# Nanobody design against a DUF2703 domain-containing protein

Target, a DUF2703 domain-containing protein: MKVRFFYSEDCPSHDEALERLRKVMGEEGIRDEIEVVRVDSSEDAEKLKFIGSPTLLINGRDIDPPTNPYYALTCRAYRLEDGRISPLPSETMIRKAIRKAAAEGS

Starting nanobody, numbered sequentially: QVQLVESGGGLVQAGGSLRLSCAASGITSSRFGAAWYRQDPGKQRALVARIFSDGSTYYDDSVKGRFTISRDNAKNTVHLQMNSLKPEDTAVYYCNAAFSGDDDYYWGQGTQVTVSS

Folding the sequences together gives this model.
């Protein structure tokens, strides 16, 4: 599976989010490499369709797809399963996306 | 609704074998990925083996060479052949599966495996 991680240096959560992604991938038996991409400018955010830091794509799909995407160099909020808002995706959210991708294949 | 039913658990002496089965019903697609997890008391479920929809497999290092995961897409069943069983293999084993075109993933009820010395 293809795993891509996009972040902005201006948003403090990205190191923890990347560690969480690596942990869950290991627990789920995923050995694929993570493509880590730093987004440095609003121009890059537009070109990459970046909706905020951090962004996790699995097989080209966002783990928490927006209904109305705006491409900007900004910090992202995730709606967790219990209704809380977090700057980080939960392990449950990441795990669900990985398991779905494992079923779908190419 | 999708249901997974595990079977084949039980009590076995160390060095023995068991074959776990997981049968899926209520599905709309036979393309799926599946896995076996184990749960020890007071711990989170841990991945034991996975079979991807493309047929590739993964095993936890503690079971490599002893356990084999397999799948019958026509029957929508998954098996875990457990050979050379050890007391530390004692746990509740859960089947987990996700099906193409379905946004959810599913768990079975679990089957107890007990390995006596």
């Amino acid at each position: 599976m293809k795993v891509r991680f996009f972040y902005s240096e201006d948003c403090p959560s990205h190191d923890e989010a990347l560690e969480r992604l690596r942990k869950v991938m290991g627990e789920e038996g995923i050995r694929d490499e993570i493509e880590v991409v730093r987004v440095d400018s609003s121009e890059d955010a537009e070109k990459l369709k970046f909706i905020g830091s951090p962004t996790l794509l699995i097989n080209g799909r966002d783990i928490d797809p927006p209904t109305n995407p705006y491409y900007a160099l900004t910090c992202r909020a995730y709606r967790l399963e219990d209704g809380r808002i977090s700057p980080l995706p939960s392990e449950t959210m990441i795990r669900k996306a990985i398991r779905k991708a494992a079923a779908e294949g190419s | 609704q999708v249901q997974l039913v595990e079977s084949g658990g039980g009590l076995v002496q160390a060095g023995g074998s068991l074959r776990l089965s997981c049968a899926a019903s209520g599905i709309t697609s036979s393309r799926f990925g599946a896995a076996w997890y184990r749960q020890d008391p007071g711990k989170q479920r841990a991945l034991v083996a996975r079979i991807f929809s493309d047929g590739s497999t993964y095993y936890d290092d503690s079971v490599k060479g002893r356990f084999t995961i397999s799948r019958d897409n026509a029957k929508n069943t998954v098996h875990l052949q457990m050979n050379s069983l050890k007391p530390e293999d004692t746990a509740v084993y859960y089947c987990n599966a996700a099906f193409s075109g379905d946004d959810d993933y599913y768990w079975g009820q679990g089957t107890q495996v007990t390995v006596s010395s």

All structures and binding changes were predicted by computer, not measured in the lab.

## Round 1: F52L

In the F52L variant, predicted recognition of the target was poorer than in the starting design, which remained the reference. Binder F52, in CDR2, had rested against target I30 and A102, whereas the leucine variant could not be placed reliably. This nonpolar patch may need the broad face of an aromatic ring.

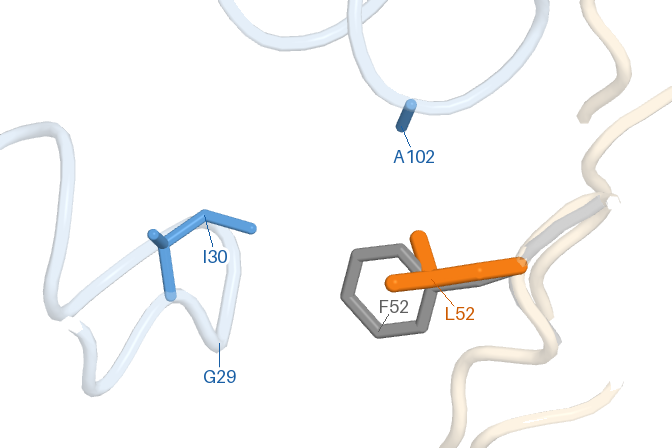
F52L beside target G29, I30 and A102, with the old side chain gray, the new one orange and target residues blue. Each close-up shows one of several predicted models, with close polar atoms joined by dashes; the text goes by what most predictions agree on, which may be fewer bonds.

## Round 2: G33I

This round examined G33I, which diminished predicted binding. Binder G33, in CDR1, had only grazed target A102 and A103. With isoleucine the binding arrangement became uncertain, perhaps because a branched side chain crowded the target helix. Glycine was kept.

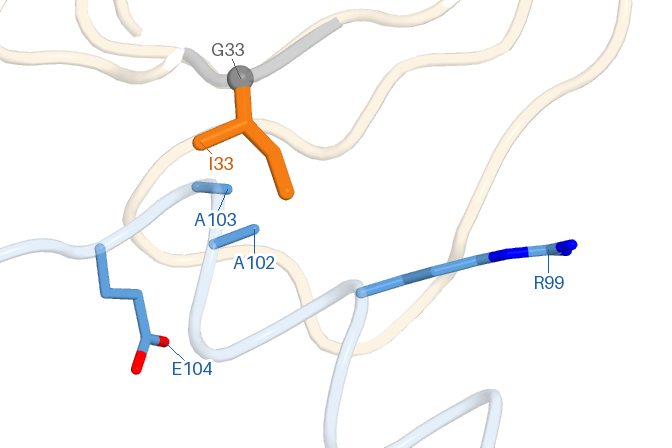
G33I laid onto the reference pose, with target R99, A102, A103 and E104.

## Round 3: Y58W

The modelled effect of Y58W was reduced target engagement. Binder Y58, in CDR2, had lain against target loop residues G29 and R31. Tryptophan preserved aromatic character but gave no dependable complex, suggesting that its larger ring system fitted the loop less well. The reference stood.

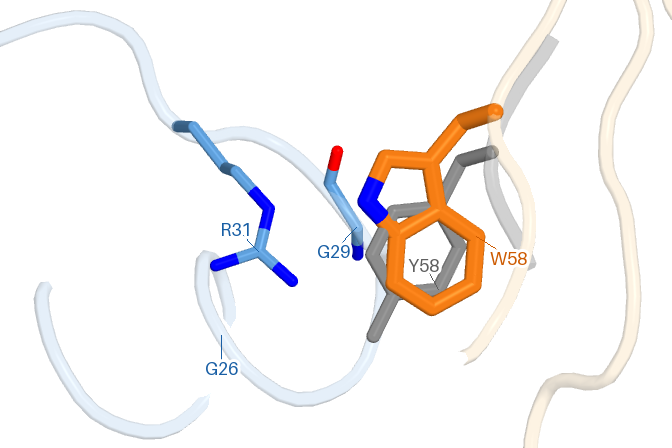
Y58W with target G26, G29 and R31.

## Round 4: G33L

G33L was predicted to leave the nanobody binding less tightly and was dropped. The light contact of binder G33 with target A102 and A103 gave way to an uncertain placement. Leucine branches farther from the backbone than isoleucine, so bulk seemed a likelier problem than the position of the branch.

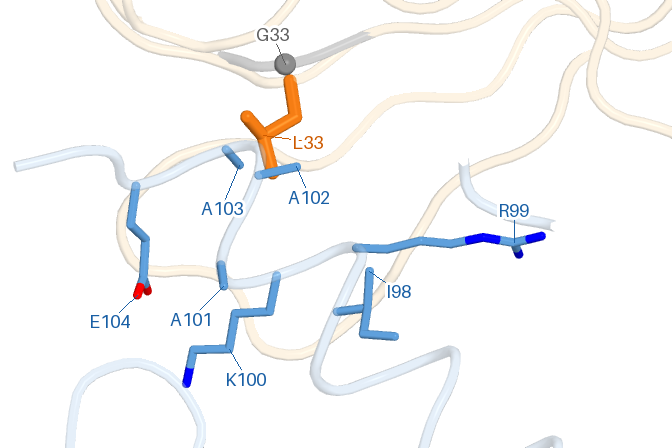
G33L laid onto the reference pose, with target I98 through E104.

## Round 5: A98F

In the A98F variant, computed recognition was poorer than in the reference. Binder A98, in CDR3, had just reached target R99 and A103. Phenylalanine yielded no convincing complex, possibly because the space beside the helix could hold a methyl group but not a ring. Alanine stayed.

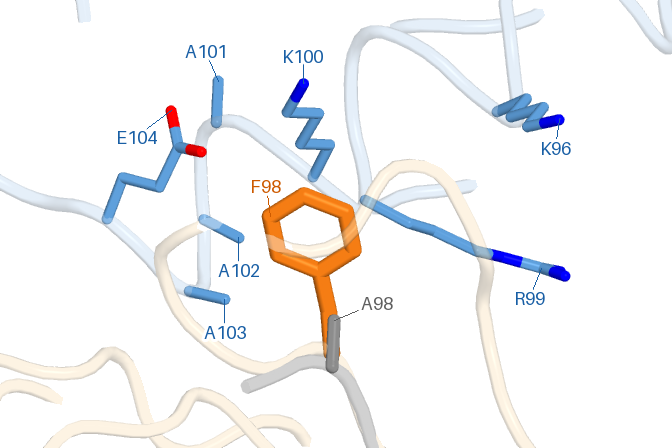
A98F laid onto the reference pose, with target K96 and R99 through E104.

## Round 6: Y105H

Y105H was examined next, and it diminished modelled binding. Binder Y105, in CDR3, had leaned on target K96 and R99, while the histidine variant had no well-defined position. A smaller, more polar ring may be a poor partner for the hydrocarbon stems of these basic residues. The replacement was discarded.

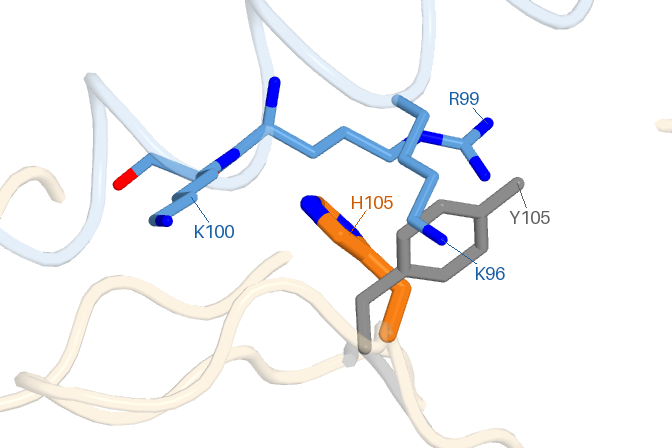
Y105H laid onto the reference pose, with target K96, R99 and K100.

## Round 7: Y58I

With Y58I, predicted engagement was reduced, and the reference was unchanged. The contacts of binder Y58 with target G29 and R31 gave way to an unreliable arrangement. Taken with Y58W, this suggested that neither aromaticity nor hydrophobicity sufficed, and that tyrosine's particular shape or hydroxyl mattered.

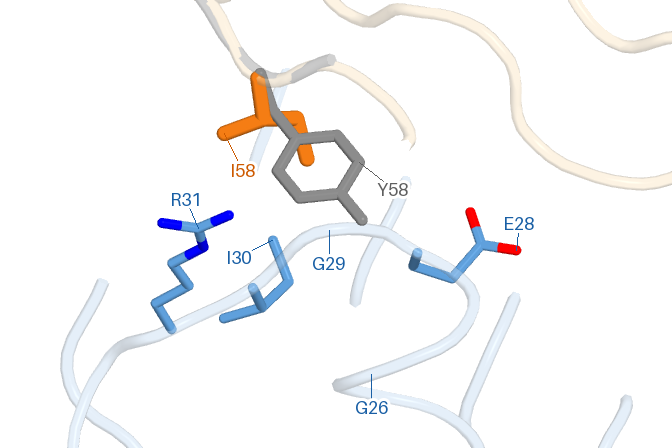
Y58I laid onto the reference pose, with target G26, E28, G29, I30 and R31.

## Round 8: D102K

By prediction, D102K left the nanobody binding less tightly. Binder D102, in CDR3, had made only marginal contact with target K100, yet the lysine variant could not be positioned with confidence. Reversing the charge near a target lysine may have turned attraction into repulsion. Aspartate was retained.

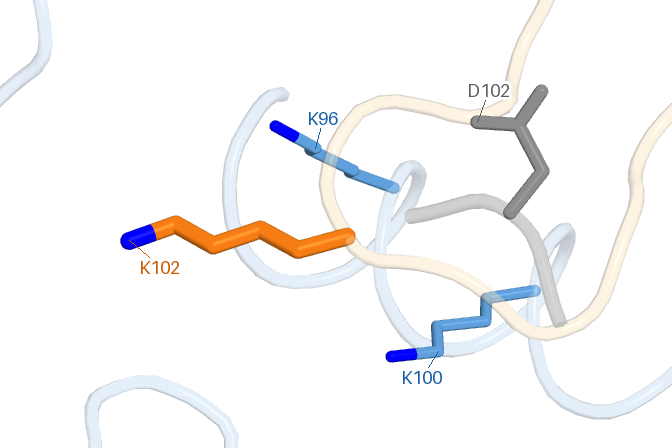
D102K laid onto the reference pose, with target K96 and K100.

## Round 9: G33P

In the G33P variant, modelled recognition was poorer, so glycine stayed. Binder G33 had skimmed target A102 and A103, and proline left the complex unresolved. Proline restricts the backbone, but it also adds bulk, the possible fault it shared with isoleucine and leucine.

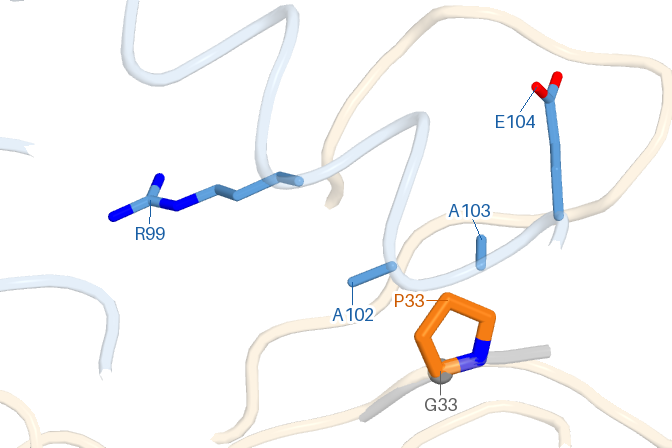
G33P laid onto the reference pose, with target R99, A102, A103 and E104.

## Round 10: S53I

This round examined S53I, which weakened predicted binding and was set aside. Binder S53, in CDR2, had formed a backbone-to-backbone hydrogen bond with target A102, hydrogen-bonded to the backbone of target A103 and G105, and nestled against A103. Isoleucine gave no trustworthy placement, plausibly because its branched side chain prevented so close an approach.

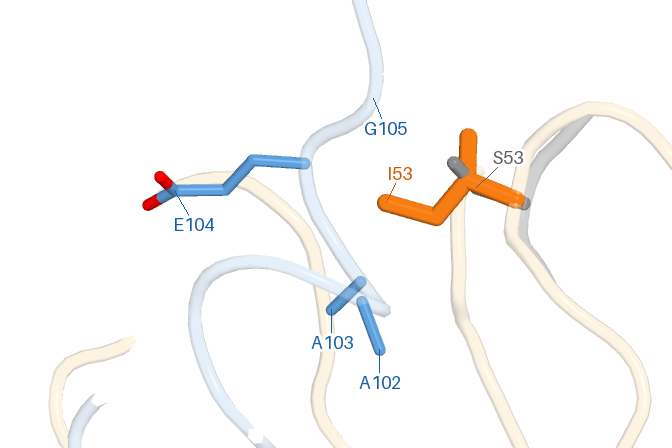
S53I laid onto the reference pose, with target A102 through G105.

## Round 11: G33N

The computed effect of G33N was reduced engagement, and the reference stood. Where binder G33 had lightly met target A102 and A103, asparagine left the arrangement in doubt. A polar residue had now fared like the nonpolar ones, pointing to a need for glycine's small size or backbone freedom.

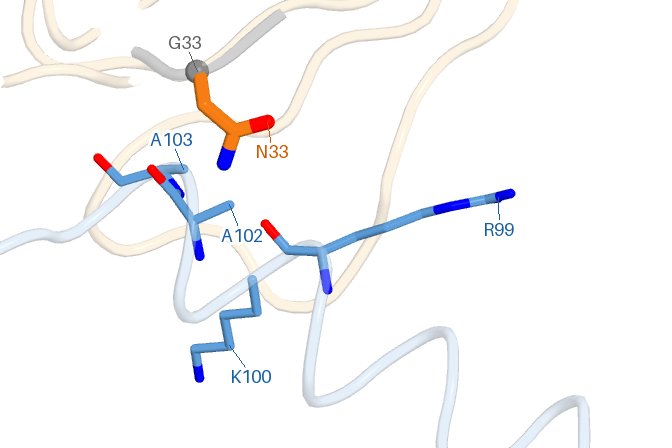
G33N laid onto the reference pose, with target R99, K100, A102 and A103.

## Round 12: D102Y

D102Y was predicted to loosen binding and was not kept. Binder D102 had sat just within reach of target K100, and tyrosine produced no reliable complex. Because tyrosine is neutral, repulsion alone could not explain both results here, whereas loss of the negative charge could.

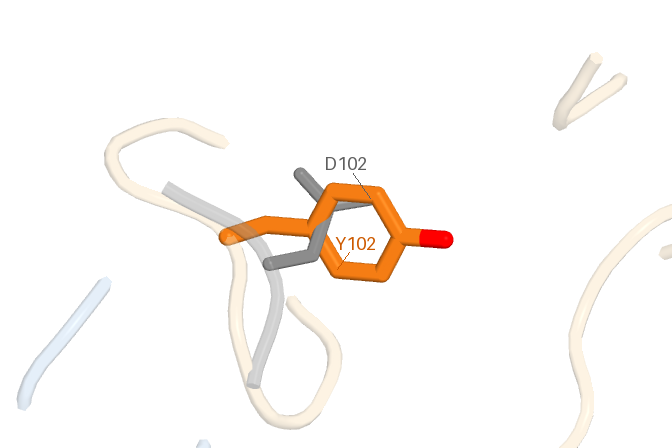
D102Y laid onto the reference pose, with no target residue near enough to draw.

## Round 13: S100P

In the S100P variant, predicted recognition was poorer than in the reference, which was retained. Binder S100, in CDR3, had only brushed target A103 and E104, and the proline variant's position was uncertain. Such light contacts explained little, though proline may have distorted the loop.

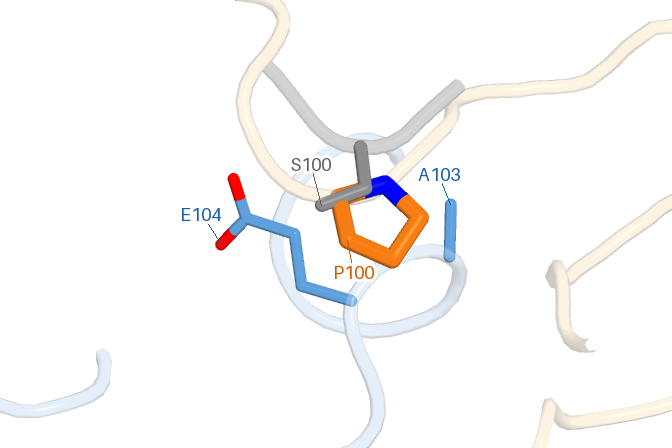
S100P with target A103 and E104.

## Round 14: D102S

D102S was examined here, and it diminished computed binding. Even a small polar residue gave no dependable complex in place of binder D102 and its glancing contact with target K100. Lysine, tyrosine and serine all removed the carboxylate, which may have attracted the basic helix or supported the shape of CDR3. Aspartate stayed.

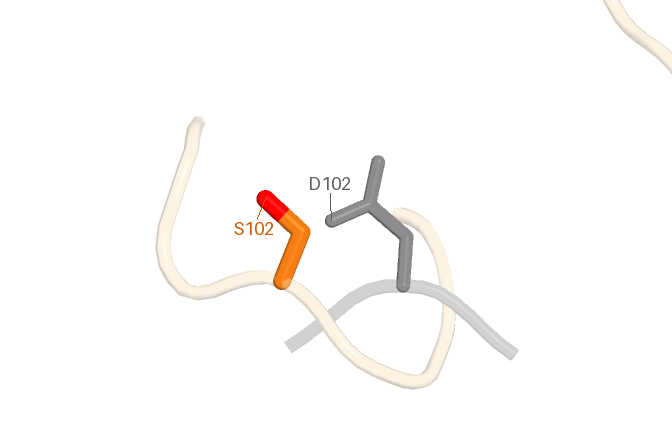
D102S, with no target residue near enough to draw.

## Round 15: Y105I

The modelled effect of Y105I was greatly improved engagement, and the variant became the reference. Binder I105 lay against target K96 and R99, as tyrosine had. Nearby, binder F99 and D102 gained backbone hydrogen bonds to target K100, while binder D103 lost its salt bridge to that lysine.

A compact aliphatic side chain may suit the stems of target K96 and R99 better than a tyrosine or histidine ring, letting CDR3 settle differently against the helix.

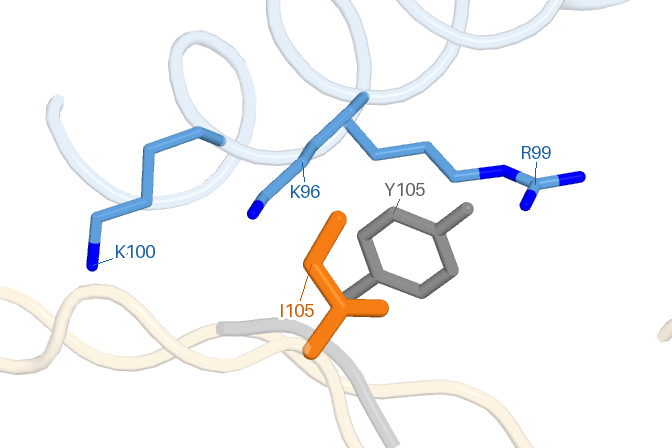
Y105I with target K96, R99 and K100.

## Round 16: S53T

S53T was predicted to leave the nanobody binding far less tightly than the Y105I reference and was rejected. Binder T53 kept the hydrogen bond to the backbone of target A103 but lost those to A102 and G105, along with the packing against A103. New packing between binder A98 and target A103 did not compensate.

Threonine retains a hydroxyl, so the likely fault was the branching next to the backbone that it shares with isoleucine.

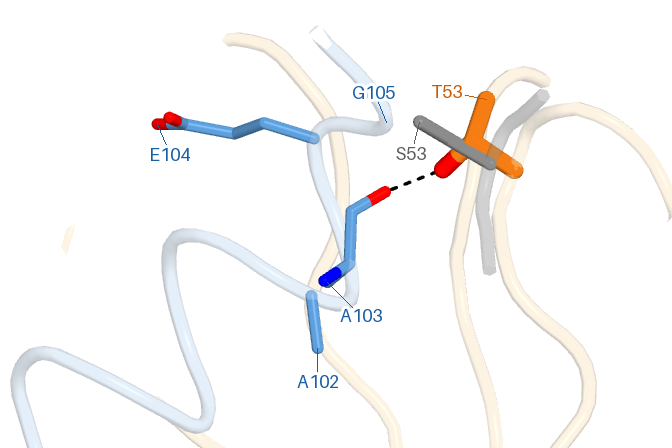
S53T with target A102 through G105.

## Round 17: D54G

In the D54G variant, predicted recognition was improved, and Y105I/D54G became the reference. Binder D54, in CDR2, had scarcely reached target S106. Glycine lightly met both target G105 and S106, and binder F52 gained packing against S106. Removing the side chain, or freeing the backbone, may have helped the end of the target chain lie against CDR2.

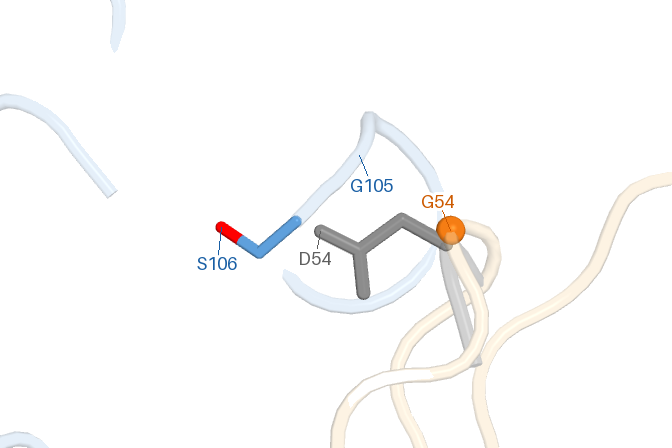
D54G with target G105 and S106.

## Round 18: S100Y

This round examined S100Y, which enhanced predicted binding over Y105I/D54G and was kept. In that reference, binder S100 had made faint contact with target K100 and A103, while tyrosine only grazed A103. The contacts did not explain the gain.

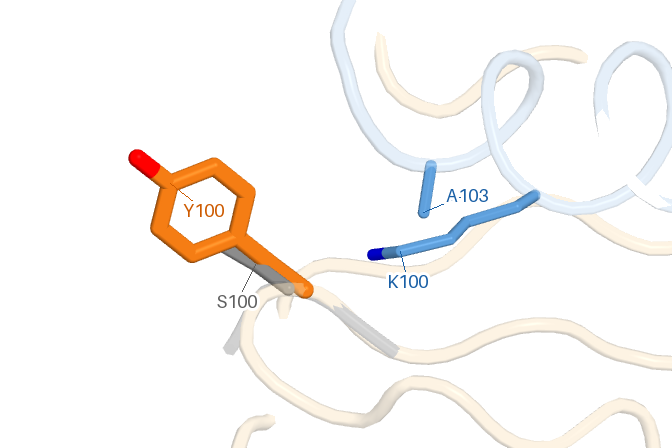
S100Y with target K100 and A103.

## The resulting design and what the predictions favor

The best design was D54G/S100Y/Y105I: QVQLVESGGGLVQAGGSLRLSCAASGITSSRFGAAWYRQDPGKQRALVARIFSGGSTYYDDSVKGRFTISRDNAKNTVHLQMNSLKPEDTAVYYCNAAFYGDDDIYWGQGTQVTVSS

It was predicted to bind far better than the starting nanobody, with a confidently modelled interface. Binder I105 now lay against target R99 and K100, and binder S56 hydrogen-bonded to the backbone of target S106. The salt bridge from binder D103 to target K100 had returned, while the backbone hydrogen bonds gained in round 15 were no longer seen. The initial hydrogen bond from binder R31 to target E104 was also absent.

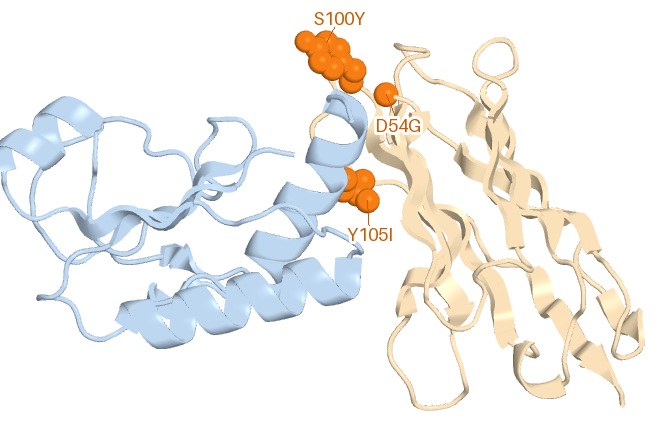
The whole final complex, with the target pale blue, the binder pale orange and the D54G/S100Y/Y105I replacements as orange spheres.

The predictions favored a binder spanning target E28 to R31 and the stretch from target R99 to S106. Binder Y37 hydrogen-bonded to target E28 and R99, binder R50 formed a salt bridge with target E28, and binder L47 and W107 rested on target E28 and R99, respectively. These positions, like binder S56 and D103, were never varied, so their importance was inferred from contacts alone.

In CDR1 and CDR2, the predictions favored F52 and Y58 for packing, with small residues where the target helix ended: glycine at 33 and 54, and serine at 53 to reach the target backbone. In CDR3, they favored aliphatic I105 against the basic helix, acidic D102 nearby, a small A98 and, for unclear reasons, Y100.

They disfavored every side chain tried at binder position 33, branching at 53, leucine at 52, tryptophan or isoleucine at 58, phenylalanine at 98, proline at 100, histidine at 105 and loss of the acid at 102. Apart from S53T, all of these were tried on the starting design and gave no reliable complex, so the structural reasons for avoiding them remained tentative.